# Designing a minibinder against coenzyme PQQ synthesis protein D

The target is coenzyme PQQ synthesis protein D from an unclassified Planctomycetota bacterium, possibly a single domain of it.

Target sequence: MVTSQTCLRLGDDVSFESMGNDQGSVILSLGSGYLYTCNDTTAAFLSELDGRRTVGAVVTALEARFAVERERLESDLLALAEELLAERIVAVVS

Starting minibinder: NKKGNNPGSGKIFAKFGNLNSEEPPTLIEQAEHPEEIDEEEIAALSRKDLKSMLKGVEILLRHRKRYSKKVVKALEELKKYLEELLQ

All structures and changes in binding described here are computational predictions, untested by experiment.

## Gly10 to Ala, Leu27 to Ala and Lys51 to Leu

In the binder, loop residue Gly10 grazes target Asn39, Leu27 in helix 1 forms a backbone hydrogen bond with target Gly33, and Lys51 in helix 3 brushes target Met19 and Gln23. With all three replaced, the variant ranks worse than the starting design, which remains the running best.

None of the new residues holds a steady contact. The binder shifts, gaining some contacts along helix 3 while its Thr26 loses hold of target Ser32 and Gly33. The cost cannot be assigned to any one replacement.

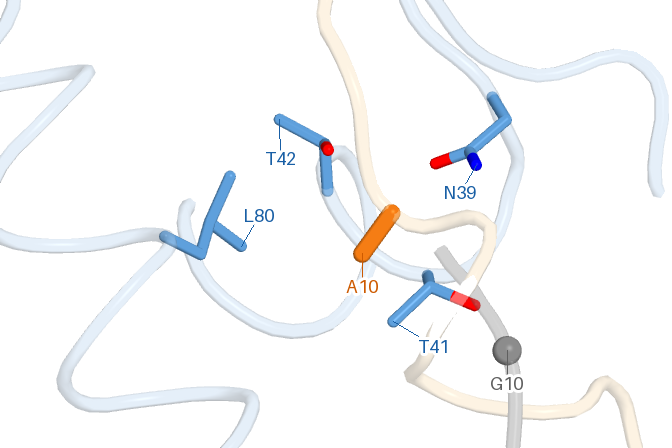
Gly10 to Ala near target Asn39, Thr41, Thr42 and Leu80, with the old binder overlaid on the new pose and the old residue in gray, the new in orange and the target in blue. Here and below, any dashes link polar atoms that lie close in one sampled model; a bond that most other predictions lack is treated as absent in the text.

## Arg66 to His

Binder Arg66, in helix 3, forms a salt bridge with Asp13 in a target loop. Histidine here ranks worse. It makes no lasting contact, probably because it is too short and too weakly charged to pair with the aspartate.

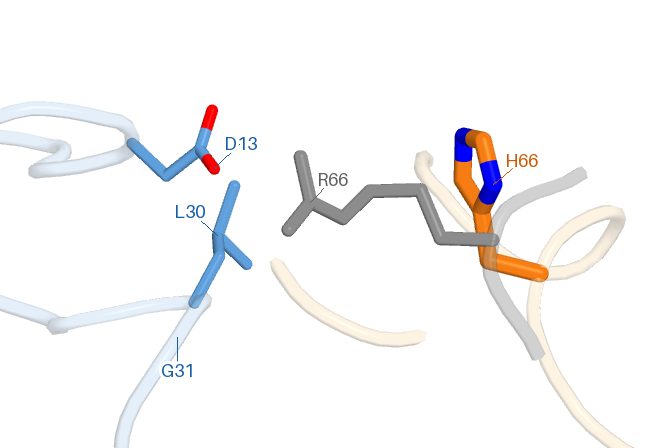
Arg66 to His beside target Asp13, Leu30 and Gly31.

## Tyr67 to Asn

Just past helix 3, binder Tyr67 hydrogen bonds to the backbone of target Leu30. The asparagine variant ranks about level with the running best and is not kept. The hydrogen bond is gone with nothing in its place, so it seems to contribute little.

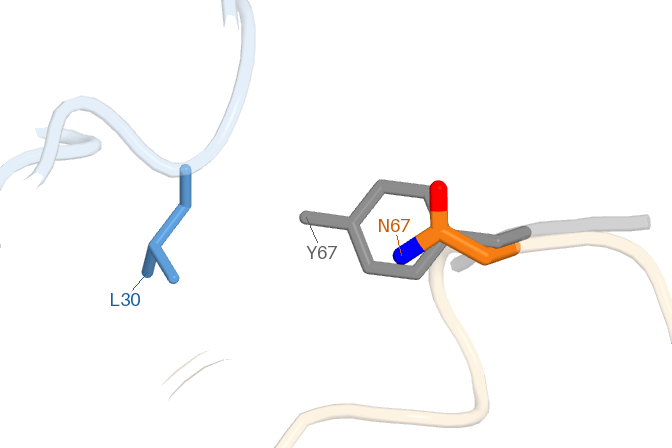
Tyr67 to Asn beside target Leu30.

## Arg66 to Trp

This replacement puts a large aromatic ring in place of the binder arginine that pairs with target Asp13. It ranks worse. The tryptophan rests against target Leu30 and the binder shifts, but the nonpolar contact apparently does not make up for the lost charge pair.

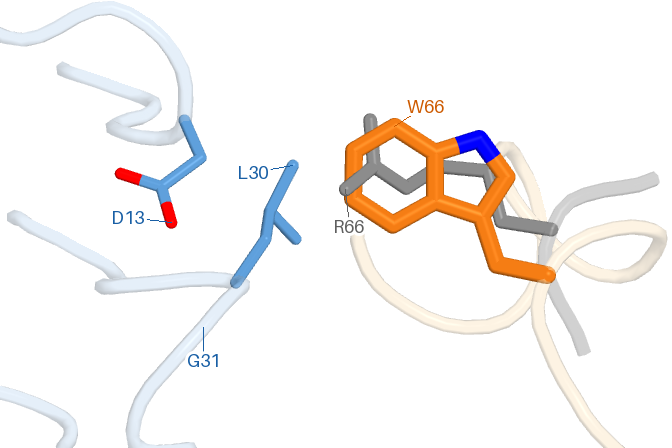
Arg66 to Trp with target Asp13, Leu30 and Gly31.

## Glu23 to Met

From a binder loop, Glu23 hydrogen bonds to Tyr34 on a target strand. With methionine, the design ranks worse. The new side chain still lies against Tyr34, which suggests that proximity is not enough and that a good acceptor for the tyrosine hydroxyl matters.

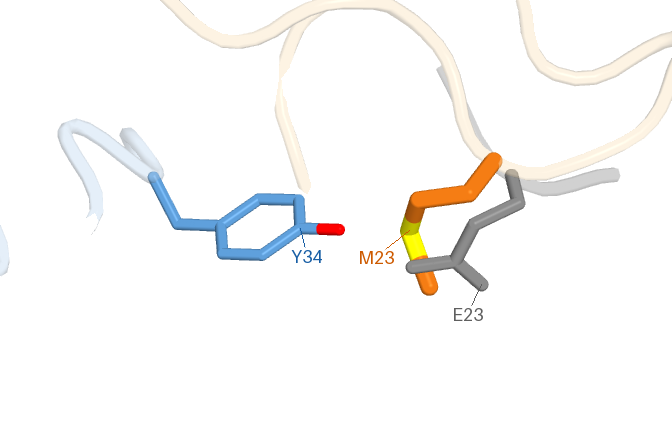
Glu23 to Met next to target Tyr34.

## Arg66 to Leu

Here the binder's partner for target Asp13 becomes a branched, nonpolar residue. The variant ranks worse, and the leucine finds no stable contact. Histidine, tryptophan and leucine differ in size and shape but all give up the salt bridge, making that the likely common cause.

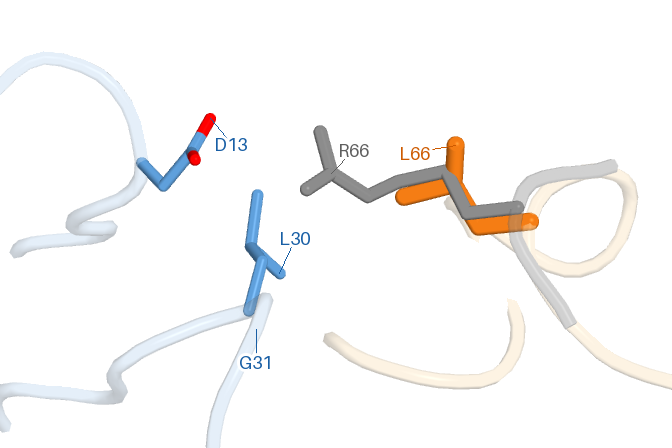
Arg66 to Leu near target Asp13, Leu30 and Gly31.

## Phe13 to Trp, Lys15 to His and Arg66 to Lys

On the binder's strand, Phe13 nestles among target Tyr36, Cys38, Leu80, Glu83, Leu84, Glu87 and Ile89. Nearby, Lys15 lies against target Tyr34 and Tyr36 and pairs with Glu87, while Arg66 pairs with target Asp13. The combined variant ranks worse.

Trp13 keeps only Tyr36 and Leu84, as though the larger ring cannot settle into the pocket, and His15 has no steady partner. Lys66 preserves the salt bridge and also touches target Leu30. The strand replacements are therefore the likelier cause, though none of the three is isolated here.

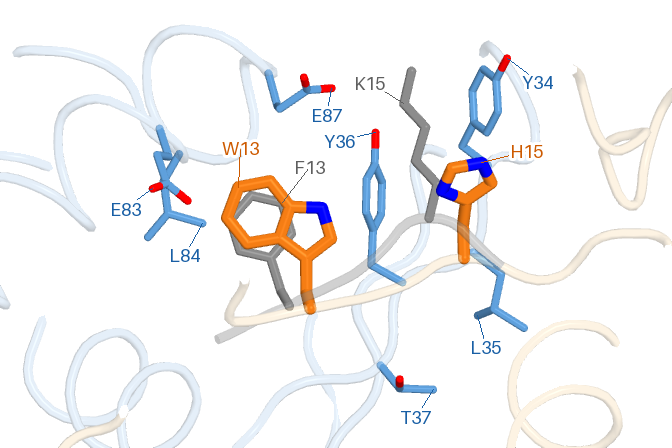
Phe13 to Trp and Lys15 to His with target Tyr34, Tyr36, Glu83, Leu84 and Glu87.

## Pro7 to Gln

Pro7, in the binder's N-terminal loop, sits against the target's helical residues Thr41 and Asp76. Glutamine leaves the ranking essentially unchanged, so the proline stays. The new residue makes no persistent contact, implying that this patch of packing is dispensable.

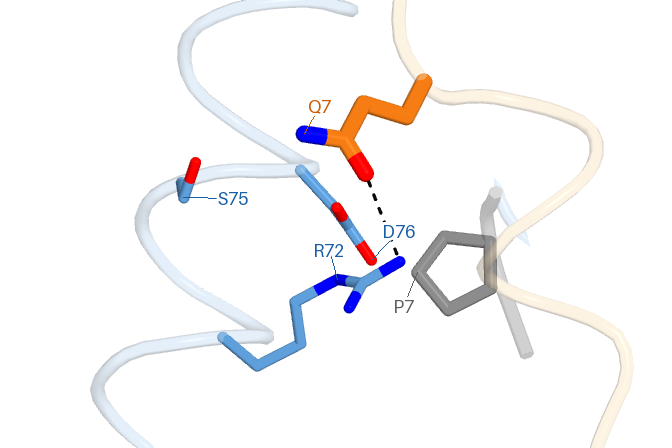
Pro7 to Gln near target Arg72, Ser75 and Asp76, with the old binder overlaid on the new pose.

## Thr26 to Phe

In the loop before helix 1, binder Thr26 hydrogen bonds to the backbone of target Ser32 and fits against Ser32, Gly33 and Tyr34. The phenylalanine variant ranks worse.

The ring makes no steady contact, the binder moves, and its Ile28 leaves target Gly33, although Lys55 gains a salt bridge with target Glu17. A small hydroxyl-bearing side chain can approach the target backbone closely, and a bulky ring probably cannot.

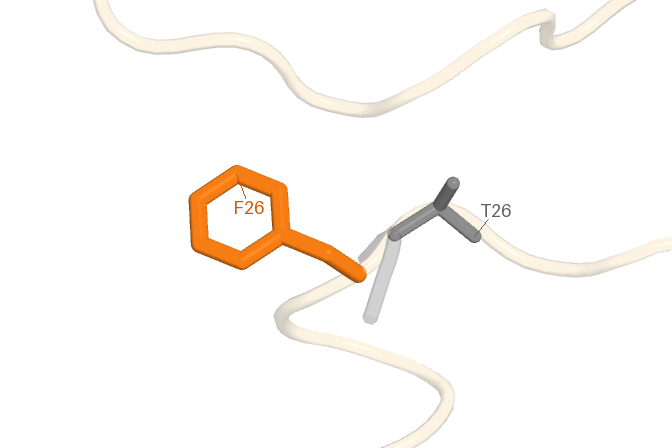
Thr26 to Phe, with the old binder overlaid on the new pose and no target residue near enough to draw.

## Lys15 to Ala

Binder Lys15 lays its chain along target Tyr34 and Tyr36 and offers its charge to Glu87. Trimmed to alanine, it ranks worse. The methyl group leaves the residue only skimming target Thr37, so the cost plausibly comes from losing the aromatic packing, the salt bridge or both.

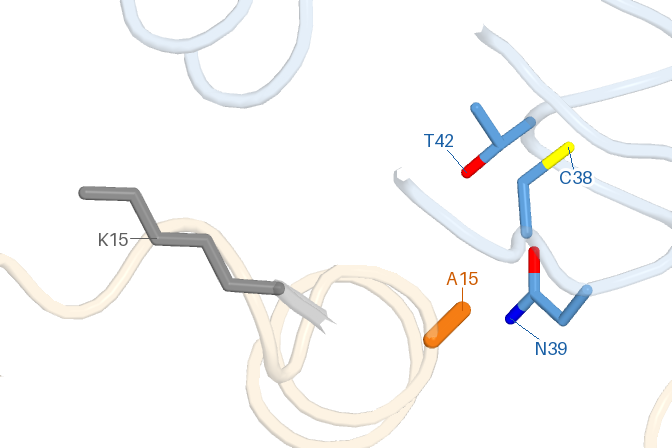
Lys15 to Ala with target Cys38, Asn39 and Thr42, the old binder overlaid on the new pose.

## Lys55 to Trp

From helix 3, binder Lys55 leans on target Met19 and Val26. Tryptophan in its place ranks far worse.

Yet the ring touches much more of the target, spanning Ser15, Glu17, Met19, Val26, Ile27, Leu28 and Leu35 and hydrogen bonding to Glu17, while binder Ile59 loses its contact with Glu17. These contacts do not explain so large a drop. Crowding is one possibility, and removal of a positive charge near the glutamate is another.

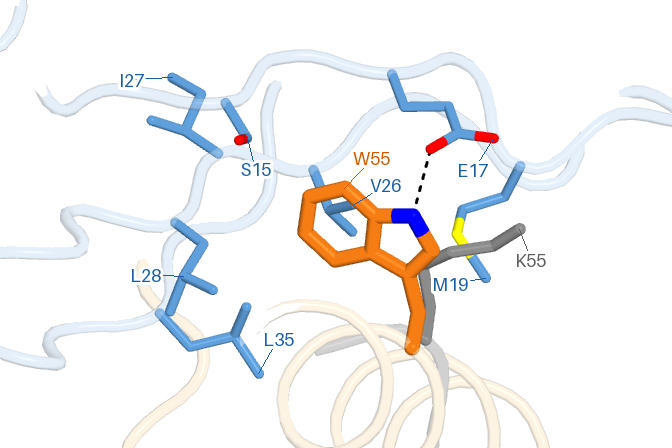
Lys55 to Trp among target Ser15, Glu17, Met19, Val26, Ile27, Leu28 and Leu35.

## Ile28 to Met

Ile28, in the binder's first helix, rests on target Gly33. This variant ranks worse than the running best, still the starting design.

Methionine does not hold the contact, and the binder shifts. New contacts form elsewhere, but its Thr26 comes away from target Ser32 and Tyr34. The stiffer, branched isoleucine may help to seat this stretch against the target loop.

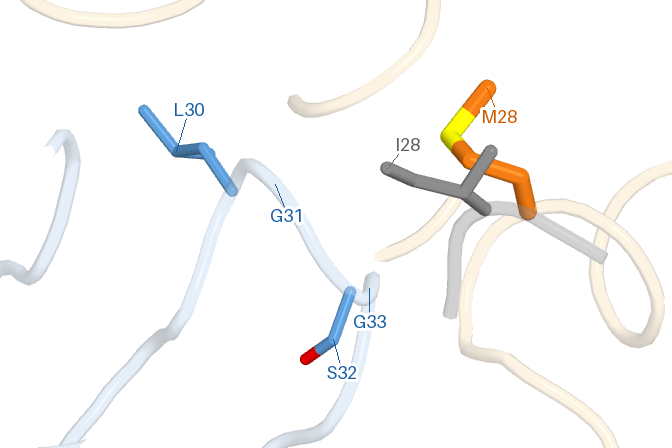
Ile28 to Met beside target Leu30, Gly31, Ser32 and Gly33.

## Ser52 to Val

Binder Ser52, in helix 3, touches only target Met19. Valine ranks better, and this variant becomes the running best.

The new side chain reaches Val26, Leu35 and Thr37 on the target's strands. That surface is largely nonpolar, so a compact hydrocarbon probably suits it better than a hydroxyl. Further along the helix, binder Lys55 gains a salt bridge with target Glu17, and Arg66 now touches target Leu30.

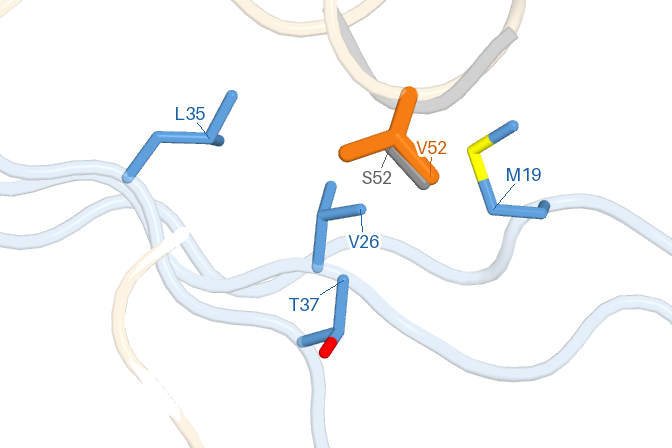
Ser52 to Val with target Met19, Val26, Leu35 and Thr37.

## Ile12 to Leu

Just before the binder's strand, Ile12 uses its backbone to hydrogen bond with target Asn39 and Thr42, and its side chain meets Thr42 and Leu80. The leucine variant ranks better and takes over as the running best, carrying Val52 with it.

Leucine keeps the hydrogen bonds and the Leu80 contact but no longer packs against Thr42, so added contact does not account for the gain. Removing the branch next to the main chain may let the backbone sit more comfortably.

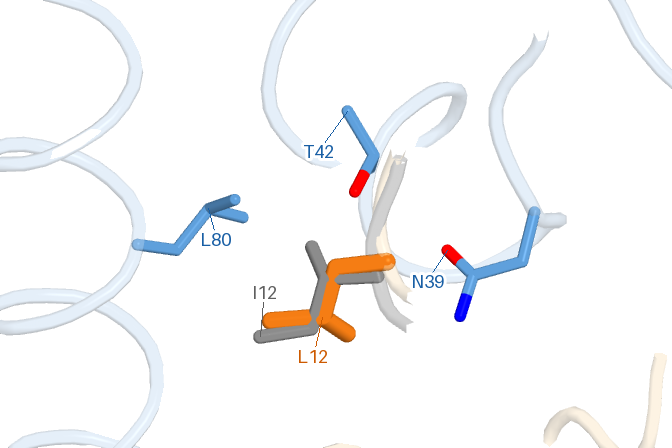
Ile12 to Leu with target Asn39, Thr42 and Leu80.

## Leu12 to Gln, Leu27 to Tyr and Ile28 to Tyr

In the running best, binder Leu12 bonds through its backbone to target Asn39 and Thr42 and touches Leu80. Leu27 now only brushes target Gly33 and Leu35, and Ile28 rests on Gly33. Together the replacements rank far worse and are dropped.

Gln12 retains the leucine's contacts and adds hydrogen bonds to Asn39 and Thr42, but neither tyrosine engages the target steadily. The binder shifts, its Glu23 loses target Tyr34, and its Thr26 loses Gly33 and Tyr34. Bulk at the start of helix 1 is a plausible cause, although glutamine cannot be cleared.

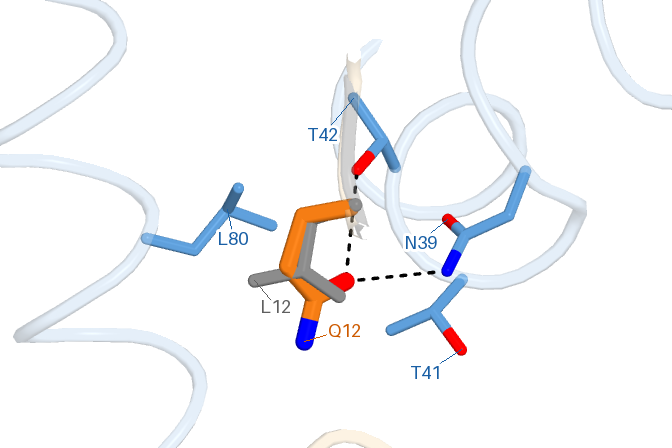
Leu12 to Gln near target Asn39, Thr41, Thr42 and Leu80.

## Leu12 to Gly, Ala14 to Val and Lys48 to Arg

Binder Leu12 again starts with its backbone bonds to target Asn39 and Thr42 and its contact with Leu80. Ala14 pairs backbone to backbone with target Thr37, and Lys48 in helix 3 has no regular partner. This combination ranks better, and all three replacements enter the running best.

Gly12 gives up Leu80 but keeps the backbone bonds, consistent with the main chain being what counts there. Val14, a residue well suited to strands, maintains the pairing with Thr37, and Arg48 reaches the backbone of target Gln23 with a hydrogen bond. Any of these could contribute, and their shares are unknown.

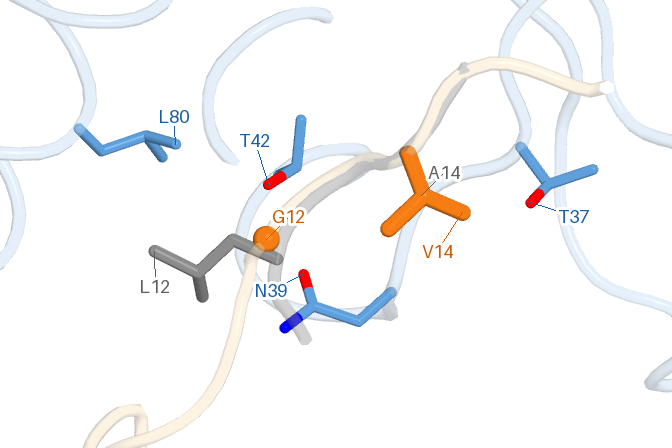
Leu12 to Gly and Ala14 to Val with target Thr37, Asn39, Thr42 and Leu80.

## The resulting design

The best design overall carries Gly12, Val14, Arg48 and Val52. It ranks far better than the start, and its interface is predicted with confidence.

Final sequence: NKKGNNPGSGKGFVKFGNLNSEEPPTLIEQAEHPEEIDEEEIAALSRRDLKVMLKGVEILLRHRKRYSKKVVKALEELKKYLEELLQ

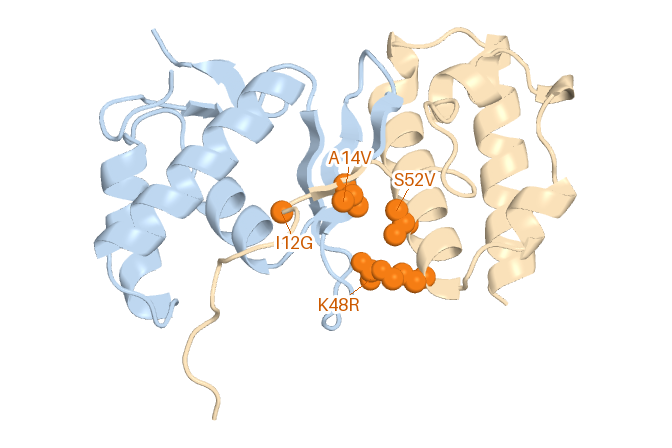
The whole final complex, with the target in pale blue, the binder in pale orange and side chains that differ from the start as orange spheres.

## What this target wants from a binder

The predictions favor a binder that lays its backbone along target Leu35, Thr37 and Asn39, here through positions 16, 14 and 12. Position 12 can do without a side chain, at least alongside Val14 and Arg48. Phenylalanine at 13 fits the pocket around target Tyr36, Leu80 and Leu84. Lysine is favored at 15, where it still lies on target Tyr34 and Tyr36 in the final model, though without its earlier salt bridge to Glu87.

Along helix 3, the models prefer a compact nonpolar residue at 52, with Ile59 and Leu60 covering target Leu28. Positive side chains meet the target's acids: Lys55 and Arg62 at Glu17, and Arg66 at Asp13. Around target Ser32 to Tyr34, the favored binder residues are a hydrogen bond acceptor at 23, a small hydroxyl-bearing residue at 26 and isoleucine at 28. Binder Pro7 and Tyr67 appear to matter little.

The predictions argue against removing the charge at 66, placing large rings at 26 or 55, and probably enlarging 13, 27 or 28. As Trp55 shows, a side chain can touch much more of this target and still give far poorer predicted binding.